Redesigning an antibody against a cupin domain protein

The starting design is an antibody Fv that rests its heavy and light chain loops against a cupin domain-containing protein from leotiomyceta. The target sequence may represent just one domain of that protein.

Starting design: VH: EVQLLESGGGLVQPGGSLRLSCGASGFKVSHGDMSWVRQAPQKGLEWVSGIDRKNGRTNYADSVKGRFTISRDNSRNTVYLQMNSLRAEDTAIYYCAKLPPGLFYFDDPEYDYPWGQGTLVTVSS VL: DIVMTQSPDSLAVSLGERATINCKSSQSVFNSNFNTELLAWYQQKPGQPPKVLISWASFRFSGVPDRFSGSGSGTDFTLTINSLQAEDVAVYFCQQDLNYPLTFGQGTRLEIK

Target: MVTFPPNSSTPPHTHAGAAVSAVVLEGTLLNKMNSEPTRVFEKGGSWFEAPGCHHVVSDNYSKEEPAKLLATLVVDTEVVETGGVEALVVFDDEYKDVRF

Predicted starting complex, target first:
Amino acid sequence: MVTFPPNSSTPPHTHAGAAVSAVVLEGTLLNKMNSEPTRVFEKGGSWFEAPGCHHVVSDNYSKEEPAKLLATLVVDTEVVETGGVEALVVFDDEYKDVRF
Amino acid sequence: EVQLLESGGGLVQPGGSLRLSCGASGFKVSHGDMSWVRQAPQKGLEWVSGIDRKNGRTNYADSVKGRFTISRDNSRNTVYLQMNSLRAEDTAIYYCAKLPPGLFYFDDPEYDYPWGQGTLVTVSS
Amino acid sequence: DIVMTQSPDSLAVSLGERATINCKSSQSVFNSNFNTELLAWYQQKPGQPPKVLISWASFRFSGVPDRFSGSGSGTDFTLTINSLQAEDVAVYFCQQDLNYPLTFGQGTRLEIK
């Protein structure tokens, strides 16, 4: 389960070849995948990310409240064994030097 | 249970060297940003050095740059701090710590942010 | 380097009362890539290593009592302890996580009045 800080934005990224199934547990998340329009997901809202999906927008809508997401990922075990769960978020190259 | 345990502290003369070890259990040291933080007697906290999980990049406080080297041995699940050219002002308890990331919080016990109990380094004639 | 300055240096508060600790950074600790404040609060009880209480200025970690709250943005941050308990006697540190070298405030000693 992942908690997003209030007002947070996540730079464009991929998920290291994972298939991702996500459901919003609390709060409201903005989500844009590939060239699709940005969508708003509230509690119980869900989406699927195919392997190789480019997650362009992943933002917490609220400026005051955290949001919670349950993400289930199907990914090569080596990715997690080598880099942990943080390796499941691969930022685009222009963000490679960003400290996070 | 996630734990860190420091070892290798002791008494050393100025100009001497010590190597600190930090053994981790319950998580892999390559999965977290690992740091050494020191606390001189009756004083506050000073971050000394860190090694990034992402690319193994190392960083140092100016006070130790050129004298201290942080390294990581993934096969032993251990972080090291090689301390050379020690000075009296390096006297402190040295903590090993896994510092939290700046992006997300993963609500899972395996992704805790432990500090060790510390190992005392005394630099004295 | 980002200098973190806490006030007061020490504080005595009666049981059940509110304690307030301030932290000021010499420059903003806001990360515009993630839209978050990279400011953490630590508690160090006598004879123990530090323990993280709060990250992102206001996010309370699991297992931290809800009487602890953090607030602030930019350069000015506050840790508030509502209804102080005896076990809250400790030194409290703020820490910025925006730029190397990572830096801590000098600490605030909290005691029971």

Residues are numbered sequentially along each chain, not by an antibody scheme. Heavy CDR-H3 lies along target residues Met1 to Phe4 and reaches Val85 and Phe91, while CDR-H1 meets the target helix around Glu81. Light CDR-L1 covers the target loop from Pro5 to Pro11, and both chains touch the target's tail, Lys96 to Phe100.

All structures here are predictions, and every shift in binding is a computer model's assessment of them, not a measurement. Each variant is made from the best design so far, called the reference, and compared with it.

1. Q: Heavy Lys28 hydrogen-bonds to the backbone of target Glu81, and heavy His31 bonds and packs along target Glu81 to Gly84. What do heavy K28T and H31Y do together?

A: The variant scores level with the reference, so neither change is kept. Thr28 has no lasting contact, and Tyr31 only grazes target Glu86. The contacts do not explain why giving up these hydrogen bonds costs so little.

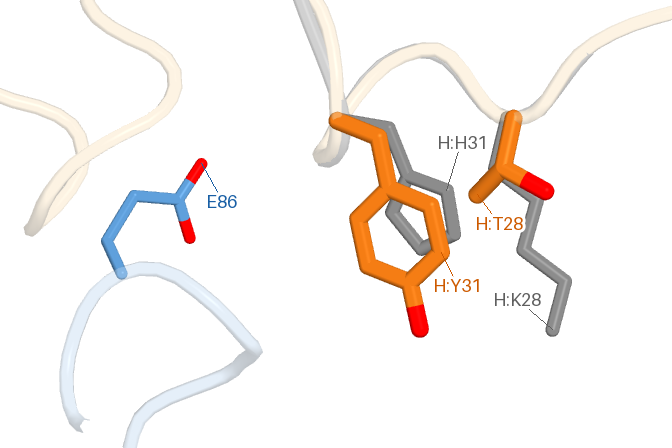
Heavy K28T and H31Y near target Glu86, with the old binder laid onto the new pose, old side chains in gray, new ones in orange and target residues in blue. Throughout, dashed lines are the polar contacts of just the one model drawn; only those that persist from model to model count as bonds in the text.

2. Q: Heavy Asn55, in CDR-H2, has no consistent contact with the target. How does N55K fare?

A: The calculation has no preference, and Asn55 stays. Lysine finds no stable partner either, which suggests that a positive charge here has little to act on.

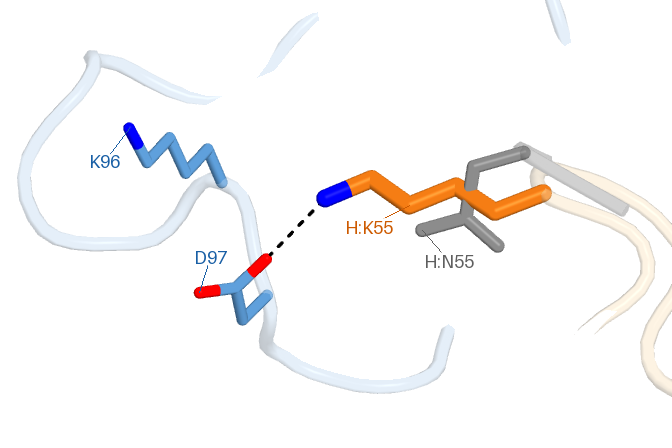
Heavy N55K with target Lys96 and Asp97.

3. Q: Heavy Asp107, in CDR-H3, rests against target Met1 and shares a backbone hydrogen bond with it. What follows from D107E?

A: Predicted affinity is about the same, and the reference stands. The longer Glu107 keeps the Met1 contacts and forms a salt bridge with target Lys68. That pairing may only repay the cost of stripping water from flexible, charged side chains.

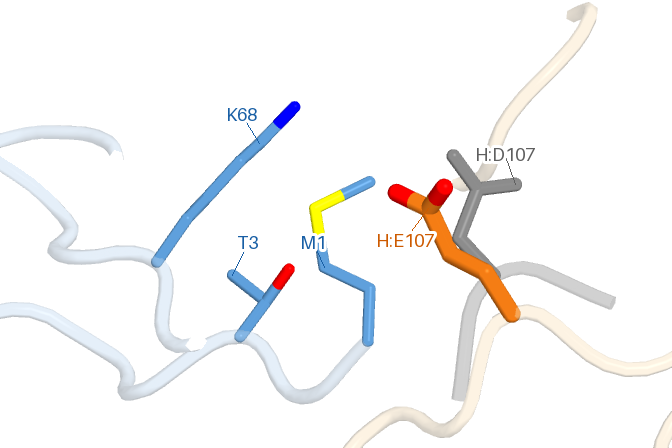
Heavy D107E with target Met1, Thr3 and Lys68.

4. Q: Light Asn31 brushes target Arg99, while light Asp97, in CDR-L3, holds it through a salt bridge and a backbone hydrogen bond. What happens with light N31S and D97L?

A: The modelled interface neither improves nor deteriorates, so the pair is set aside. Ser31 loses touch with the target, and Leu97 only skims Arg99. Heavy Asp33 now forms a salt bridge with that arginine, possibly making up for the one removed.

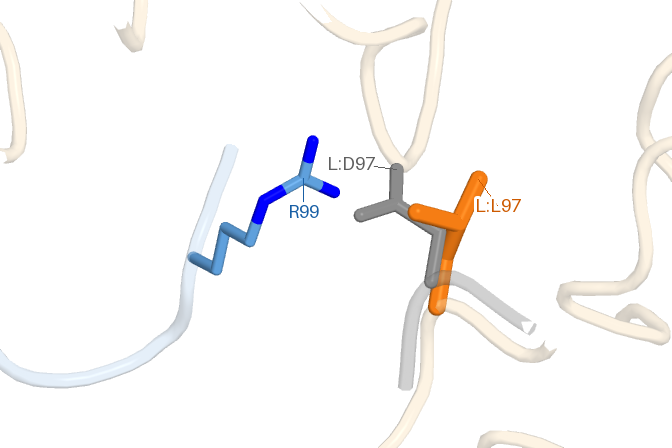
Light D97L beside target Arg99.

5. Q: Light Phe34, in CDR-L1, sits among target Pro11, Phe91, Val98 and Phe100, with its backbone bonded to that of target Ser9. How does F34K compare?

A: It scores about even with the reference, and Phe34 remains. Lys34 preserves the Ser9 bond but packs only against Phe100, which light Asn33 now touches too. The backbone bond and lysine's long hydrocarbon stem may be enough to stand in for the ring.

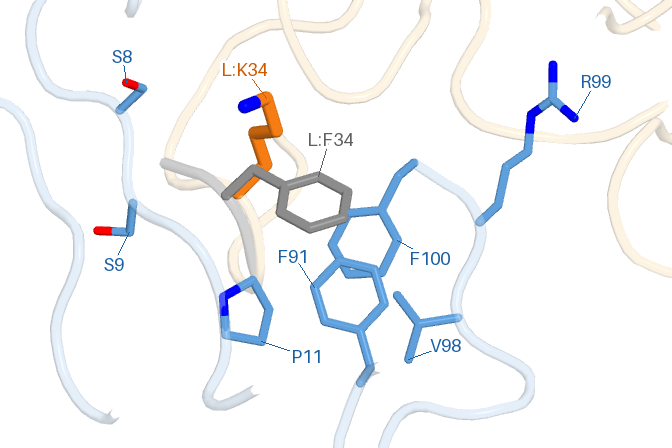
Light F34K among target Ser9, Pro11, Phe91, Val98 and Phe100.

6. Q: Heavy Gly102, in CDR-H3, makes only glancing contact with target Phe100. What is the effect of G102L?

A: The modelled interface improves, and this variant becomes the reference. Leu102 packs against target Arg99 and Phe100, and its backbone hydrogen-bonds to that of Phe100. Leucine probably fills space that glycine left empty, meeting the aromatic ring and the nonpolar part of the arginine.

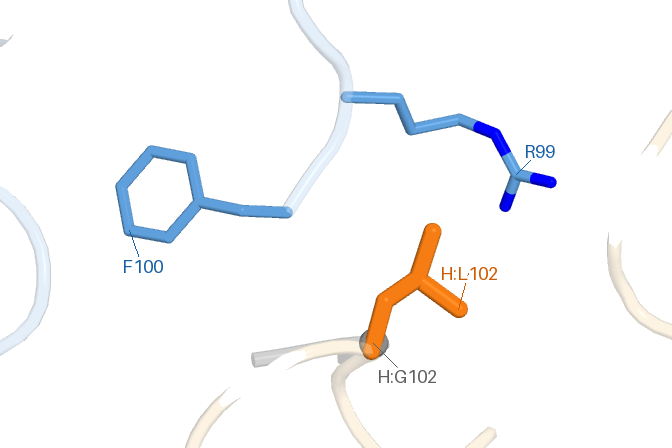
Heavy G102L with target Arg99 and Phe100.

7. Q: Heavy Ser30, in CDR-H1, just reaches target Thr82. What does S30N do?

A: No shift in affinity is expected, and the change is dropped. Asn30 hydrogen-bonds to the Thr82 backbone, but this may simply replace an equally good bond to water.

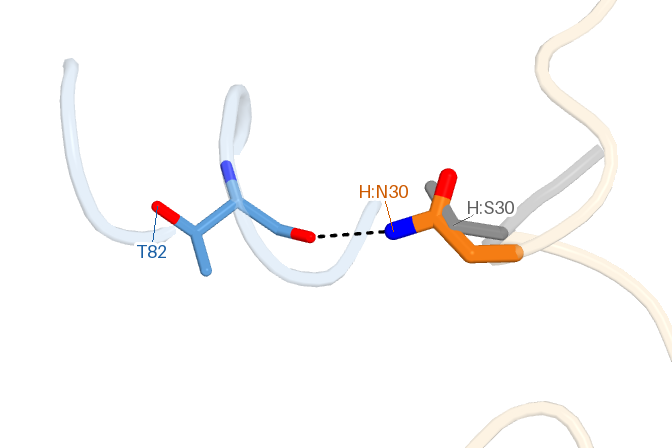
Heavy S30N beside target Thr82.

8. Q: Heavy Arg53, in CDR-H2, forms a salt bridge with target Glu86 and bonds to the backbone of target Phe100. Heavy Tyr105 lies against target Thr3, with their backbones paired. What comes of heavy R53Y with Y105H?

A: This variant scores below the reference and is discarded. Tyr53 packs against Glu86 and Phe100 without arginine's polar links, and His105 keeps the backbone bond but loses the packing against Thr3. Either loss could be responsible, since the changes come together.

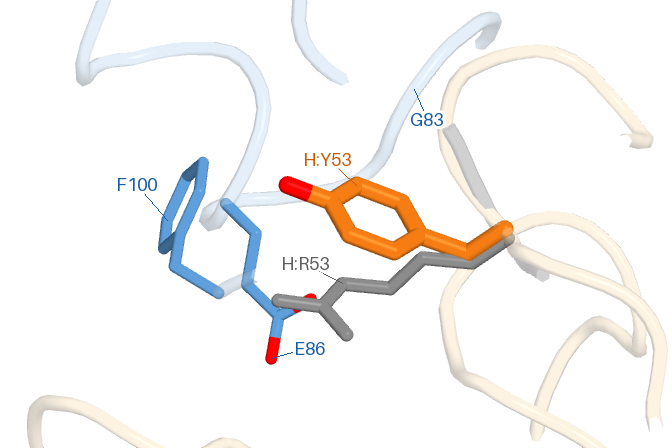
Heavy R53Y with target Gly83, Glu86 and Phe100.

9. Q: Heavy Leu102 contacts target Arg99 and Phe100, and light Phe34 touches both, along with target Pro11, Phe91 and Val98. How do heavy L102P and light F34L fare?

A: The calculation disfavors the pair, so the reference holds. Pro102 still packs against the tail but, lacking an amide hydrogen, has no backbone bond to Phe100. Leu34 stays bonded to target Ser9 while losing Phe91, Val98 and Arg99. Because lysine was tolerated at light position 34, proline's constraint on the loop is a plausible cause, though neither change is isolated.

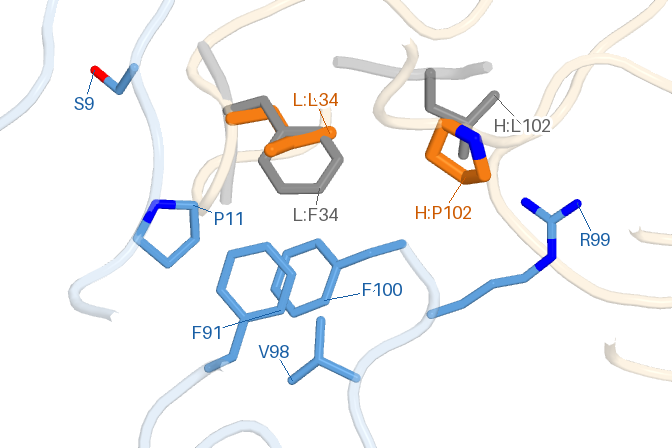
Heavy L102P and light F34L with target Ser9, Pro11, Phe91 and Val98 to Phe100.

10. Q: Heavy Tyr111, in CDR-H3, leans on target Val85, and light Asp97 pairs its charge with target Arg99. What results from heavy Y111I and light D97E?

A: The variant ties with the reference and is not adopted. Ile111 hardly reaches Val85, and Glu97 retains a backbone hydrogen bond to Arg99 without the salt bridge. Neither the tyrosine's packing nor that charge pair appears essential.

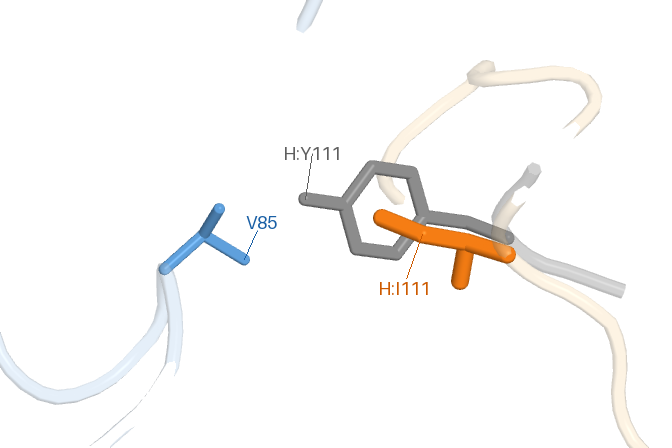
Heavy Y111I beside target Val85.

11. Q: Heavy Asp33, in CDR-H1, has no persistent target contact in this reference. What happens when D33N removes its charge?

A: Computed affinity stays much the same, and Asp33 is retained. Asn33 grazes target Phe100, and heavy Leu102 loses its backbone bond to that residue. This hints that the bond is not the main benefit of Leu102.

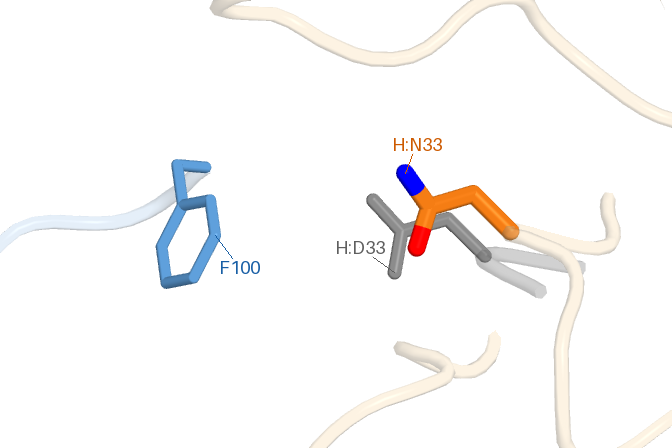
Heavy D33N near target Phe100.

12. Q: Heavy Leu103 rests on target Thr10. Light Asn35 touches target Asn7 and Ser9, bonding to Asn7 through its own backbone. What do heavy L103F and light N35P bring?

A: The variant scores far below the reference and is rejected. Its position on the target cannot be predicted reliably, so no new contacts can be described. A bulkier ring might crowd the interface, or proline might distort CDR-L1, but both ideas are conjecture.

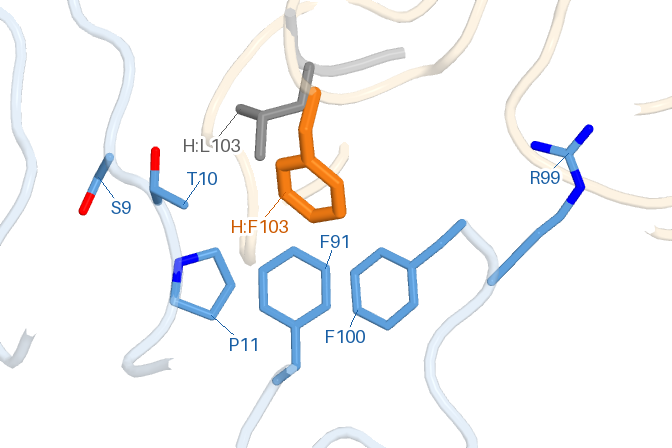
Heavy L103F with target Ser9 to Pro11, Phe91, Arg99 and Phe100.

13. Q: Heavy Asp52, in CDR-H2, lightly touches target Arg99, which light Asp97 holds by a salt bridge and a backbone hydrogen bond. How does heavy D52E with light D97L compare?

A: The pair is expected to enhance affinity greatly, and both changes join heavy Leu102 in a new reference. Glu52 packs against Arg99, while Leu97 keeps the backbone bond and gives up the salt bridge. Heavy Leu102 loses its backbone bond to target Phe100, and heavy Asp107 lets go of target Met1. A longer acid on the heavy chain and a nonpolar residue on the light chain may enclose the arginine more snugly. D97L brought no gain in variant 4, but D52E has not been tested alone, so the credit belongs to the pair.

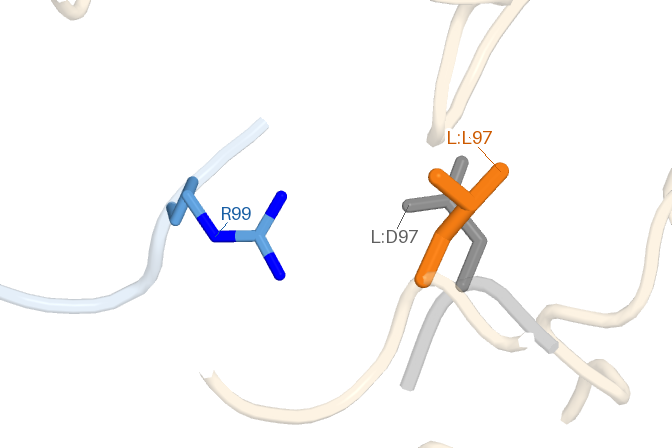
Light D97L next to target Arg99.

14. Q: Heavy Leu102 now lies against target Arg99 and Phe100 without a backbone bond. What does the reversal L102G do?

A: The modelled interface deteriorates sharply, so leucine stays. Gly102 scarcely meets Phe100, and its neighbors slip too: heavy Glu52 stops packing against Arg99, heavy Arg53 loses its bond to Phe100, and heavy Leu103 leaves target Phe91. This single change suggests that the leucine side chain both supplies packing and steadies the surrounding contacts.

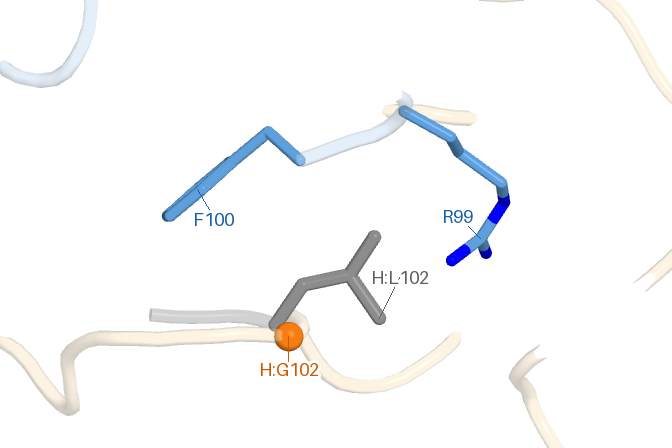
Heavy L102G with target Arg99 and Phe100.

15. Q: Heavy Ser30 still only skims target Thr82. How does S30N behave in the present reference?

A: The calculation is again indifferent, and serine is kept. Asn30 makes the same hydrogen bond to the Thr82 backbone as before, supporting the idea that this bond offers little net gain.

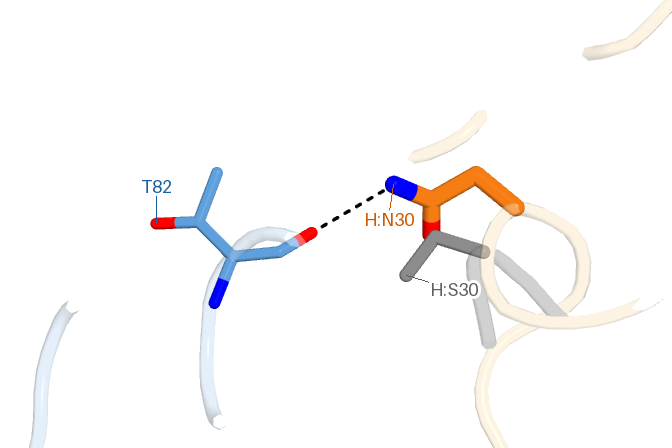
Heavy S30N with target Thr82.

16. Q: Heavy His31 bonds to the backbones of target Glu81 and Gly84 and lies over Gly83 and Gly84. Light Tyr100, in CDR-L3, flanks target Arg99. What follows from heavy H31G and light Y100Q?

A: Together they are expected to reduce affinity, and neither is carried forward. Gly31 makes only faint contact with target Gly83 and Glu86, and Gln100 hardly touches Arg99. Heavy Lys28 and Arg53 also lose hydrogen bonds to the target backbone. Removing the rings probably loosens the fit at the helix, the tail or both.

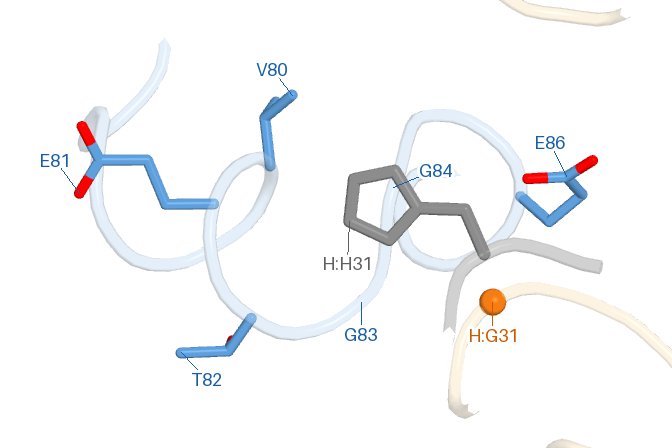
Heavy H31G with target Val80 to Gly84 and Glu86.

17. Q: Heavy His31 sits against the target backbone from Glu81 to Gly84, while heavy Lys54, in CDR-H2, brushes target Lys96. What is the effect of heavy H31Y with K54I?

A: The combination is strongly disfavored by the calculation, leaving the reference in place. Tyr31 bonds to the backbones of target Val80 and Glu81 and covers Gly83 and Gly84, and Ile54 also meets Gly83. These contacts look reasonable and do not explain so large a drop.

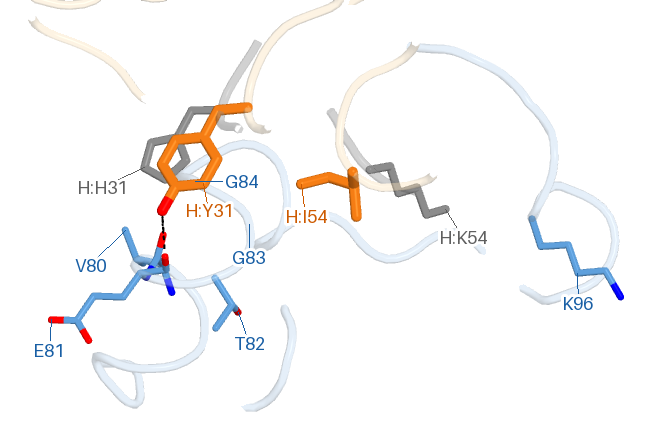
Heavy H31Y and K54I with target Val80 to Gly84 and Lys96.

18. Q: Heavy His31 hydrogen-bonds to target Glu81 and Gly84, and heavy Asp33 now grazes target Arg99. What happens with heavy H31Y and D33N?

A: The result scores far below the reference and is not kept. Tyr31 rests on Gly84 without histidine's hydrogen bonds, Asn33 skims target Phe100, and heavy Leu103 loses its packing against Phe100. Tyrosine is a suspect because variant 17 shares it. Yet H31Y and D33N appeared harmless in variants 1 and 11, so any penalty seems to depend on the surrounding sequence.

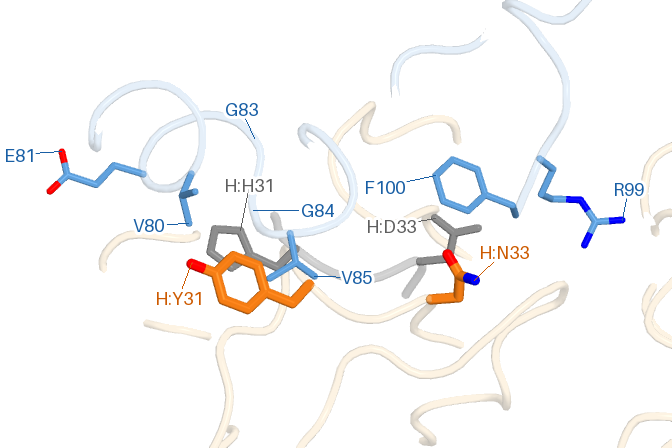
Heavy H31Y and D33N with target Glu81, Gly83, Gly84, Arg99 and Phe100.

The best design overall is variant 13, which carries heavy D52E, heavy G102L and light D97L. It scores far above the starting design, and its interface is predicted with confidence.

Final design: VH: EVQLLESGGGLVQPGGSLRLSCGASGFKVSHGDMSWVRQAPQKGLEWVSGIERKNGRTNYADSVKGRFTISRDNSRNTVYLQMNSLRAEDTAIYYCAKLPPLLFYFDDPEYDYPWGQGTLVTVSS VL: DIVMTQSPDSLAVSLGERATINCKSSQSVFNSNFNTELLAWYQQKPGQPPKVLISWASFRFSGVPDRFSGSGSGTDFTLTINSLQAEDVAVYFCQQLLNYPLTFGQGTRLEIK

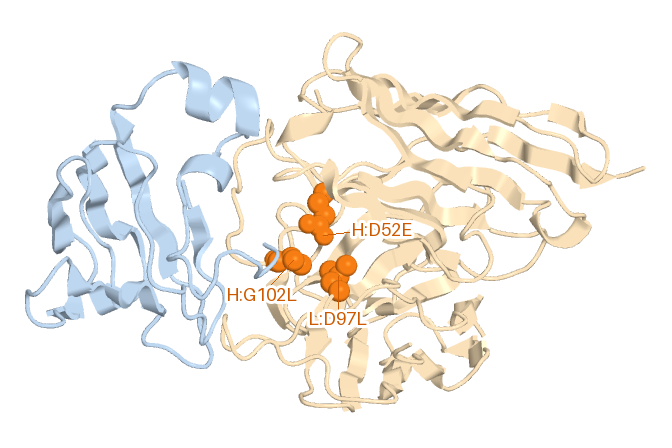
The whole final complex, with the target in pale blue, the binder in pale orange and the side chains that differ from the start as orange spheres.

The predictions favor, above all, a close fit around target Arg99 and Phe100. The clearest preference is for leucine at heavy position 102, where single changes in both directions support a nonpolar side chain against the tail. Heavy Glu52 and light Leu97 are favored as a pair around Arg99, where a salt bridge from the light chain appears unnecessary. Heavy Arg53 and light Tyr100 also line this site and seem worth keeping, though their evidence comes from paired changes.

Elsewhere, the favored design lays the nonpolar and aromatic run of heavy Leu103 to Phe106 against target Val2 to Phe4, Val85 and Phe91. It pairs the backbones of heavy Tyr105 and light Phe34 with target Thr3 and Ser9, respectively, and keeps the compact, hydrogen-bonding ring of heavy His31 at the target helix.

The calculation argues against glycine at heavy position 102. With less certainty about the individual culprit, it also disfavors variants that put proline at heavy 102 or light 35, enlarge heavy Leu103, or replace heavy His31 in the final design. New polar contacts from heavy positions 30 and 107 bring no predicted gain, so packing around the target's tail looks more valuable than adding such bonds elsewhere.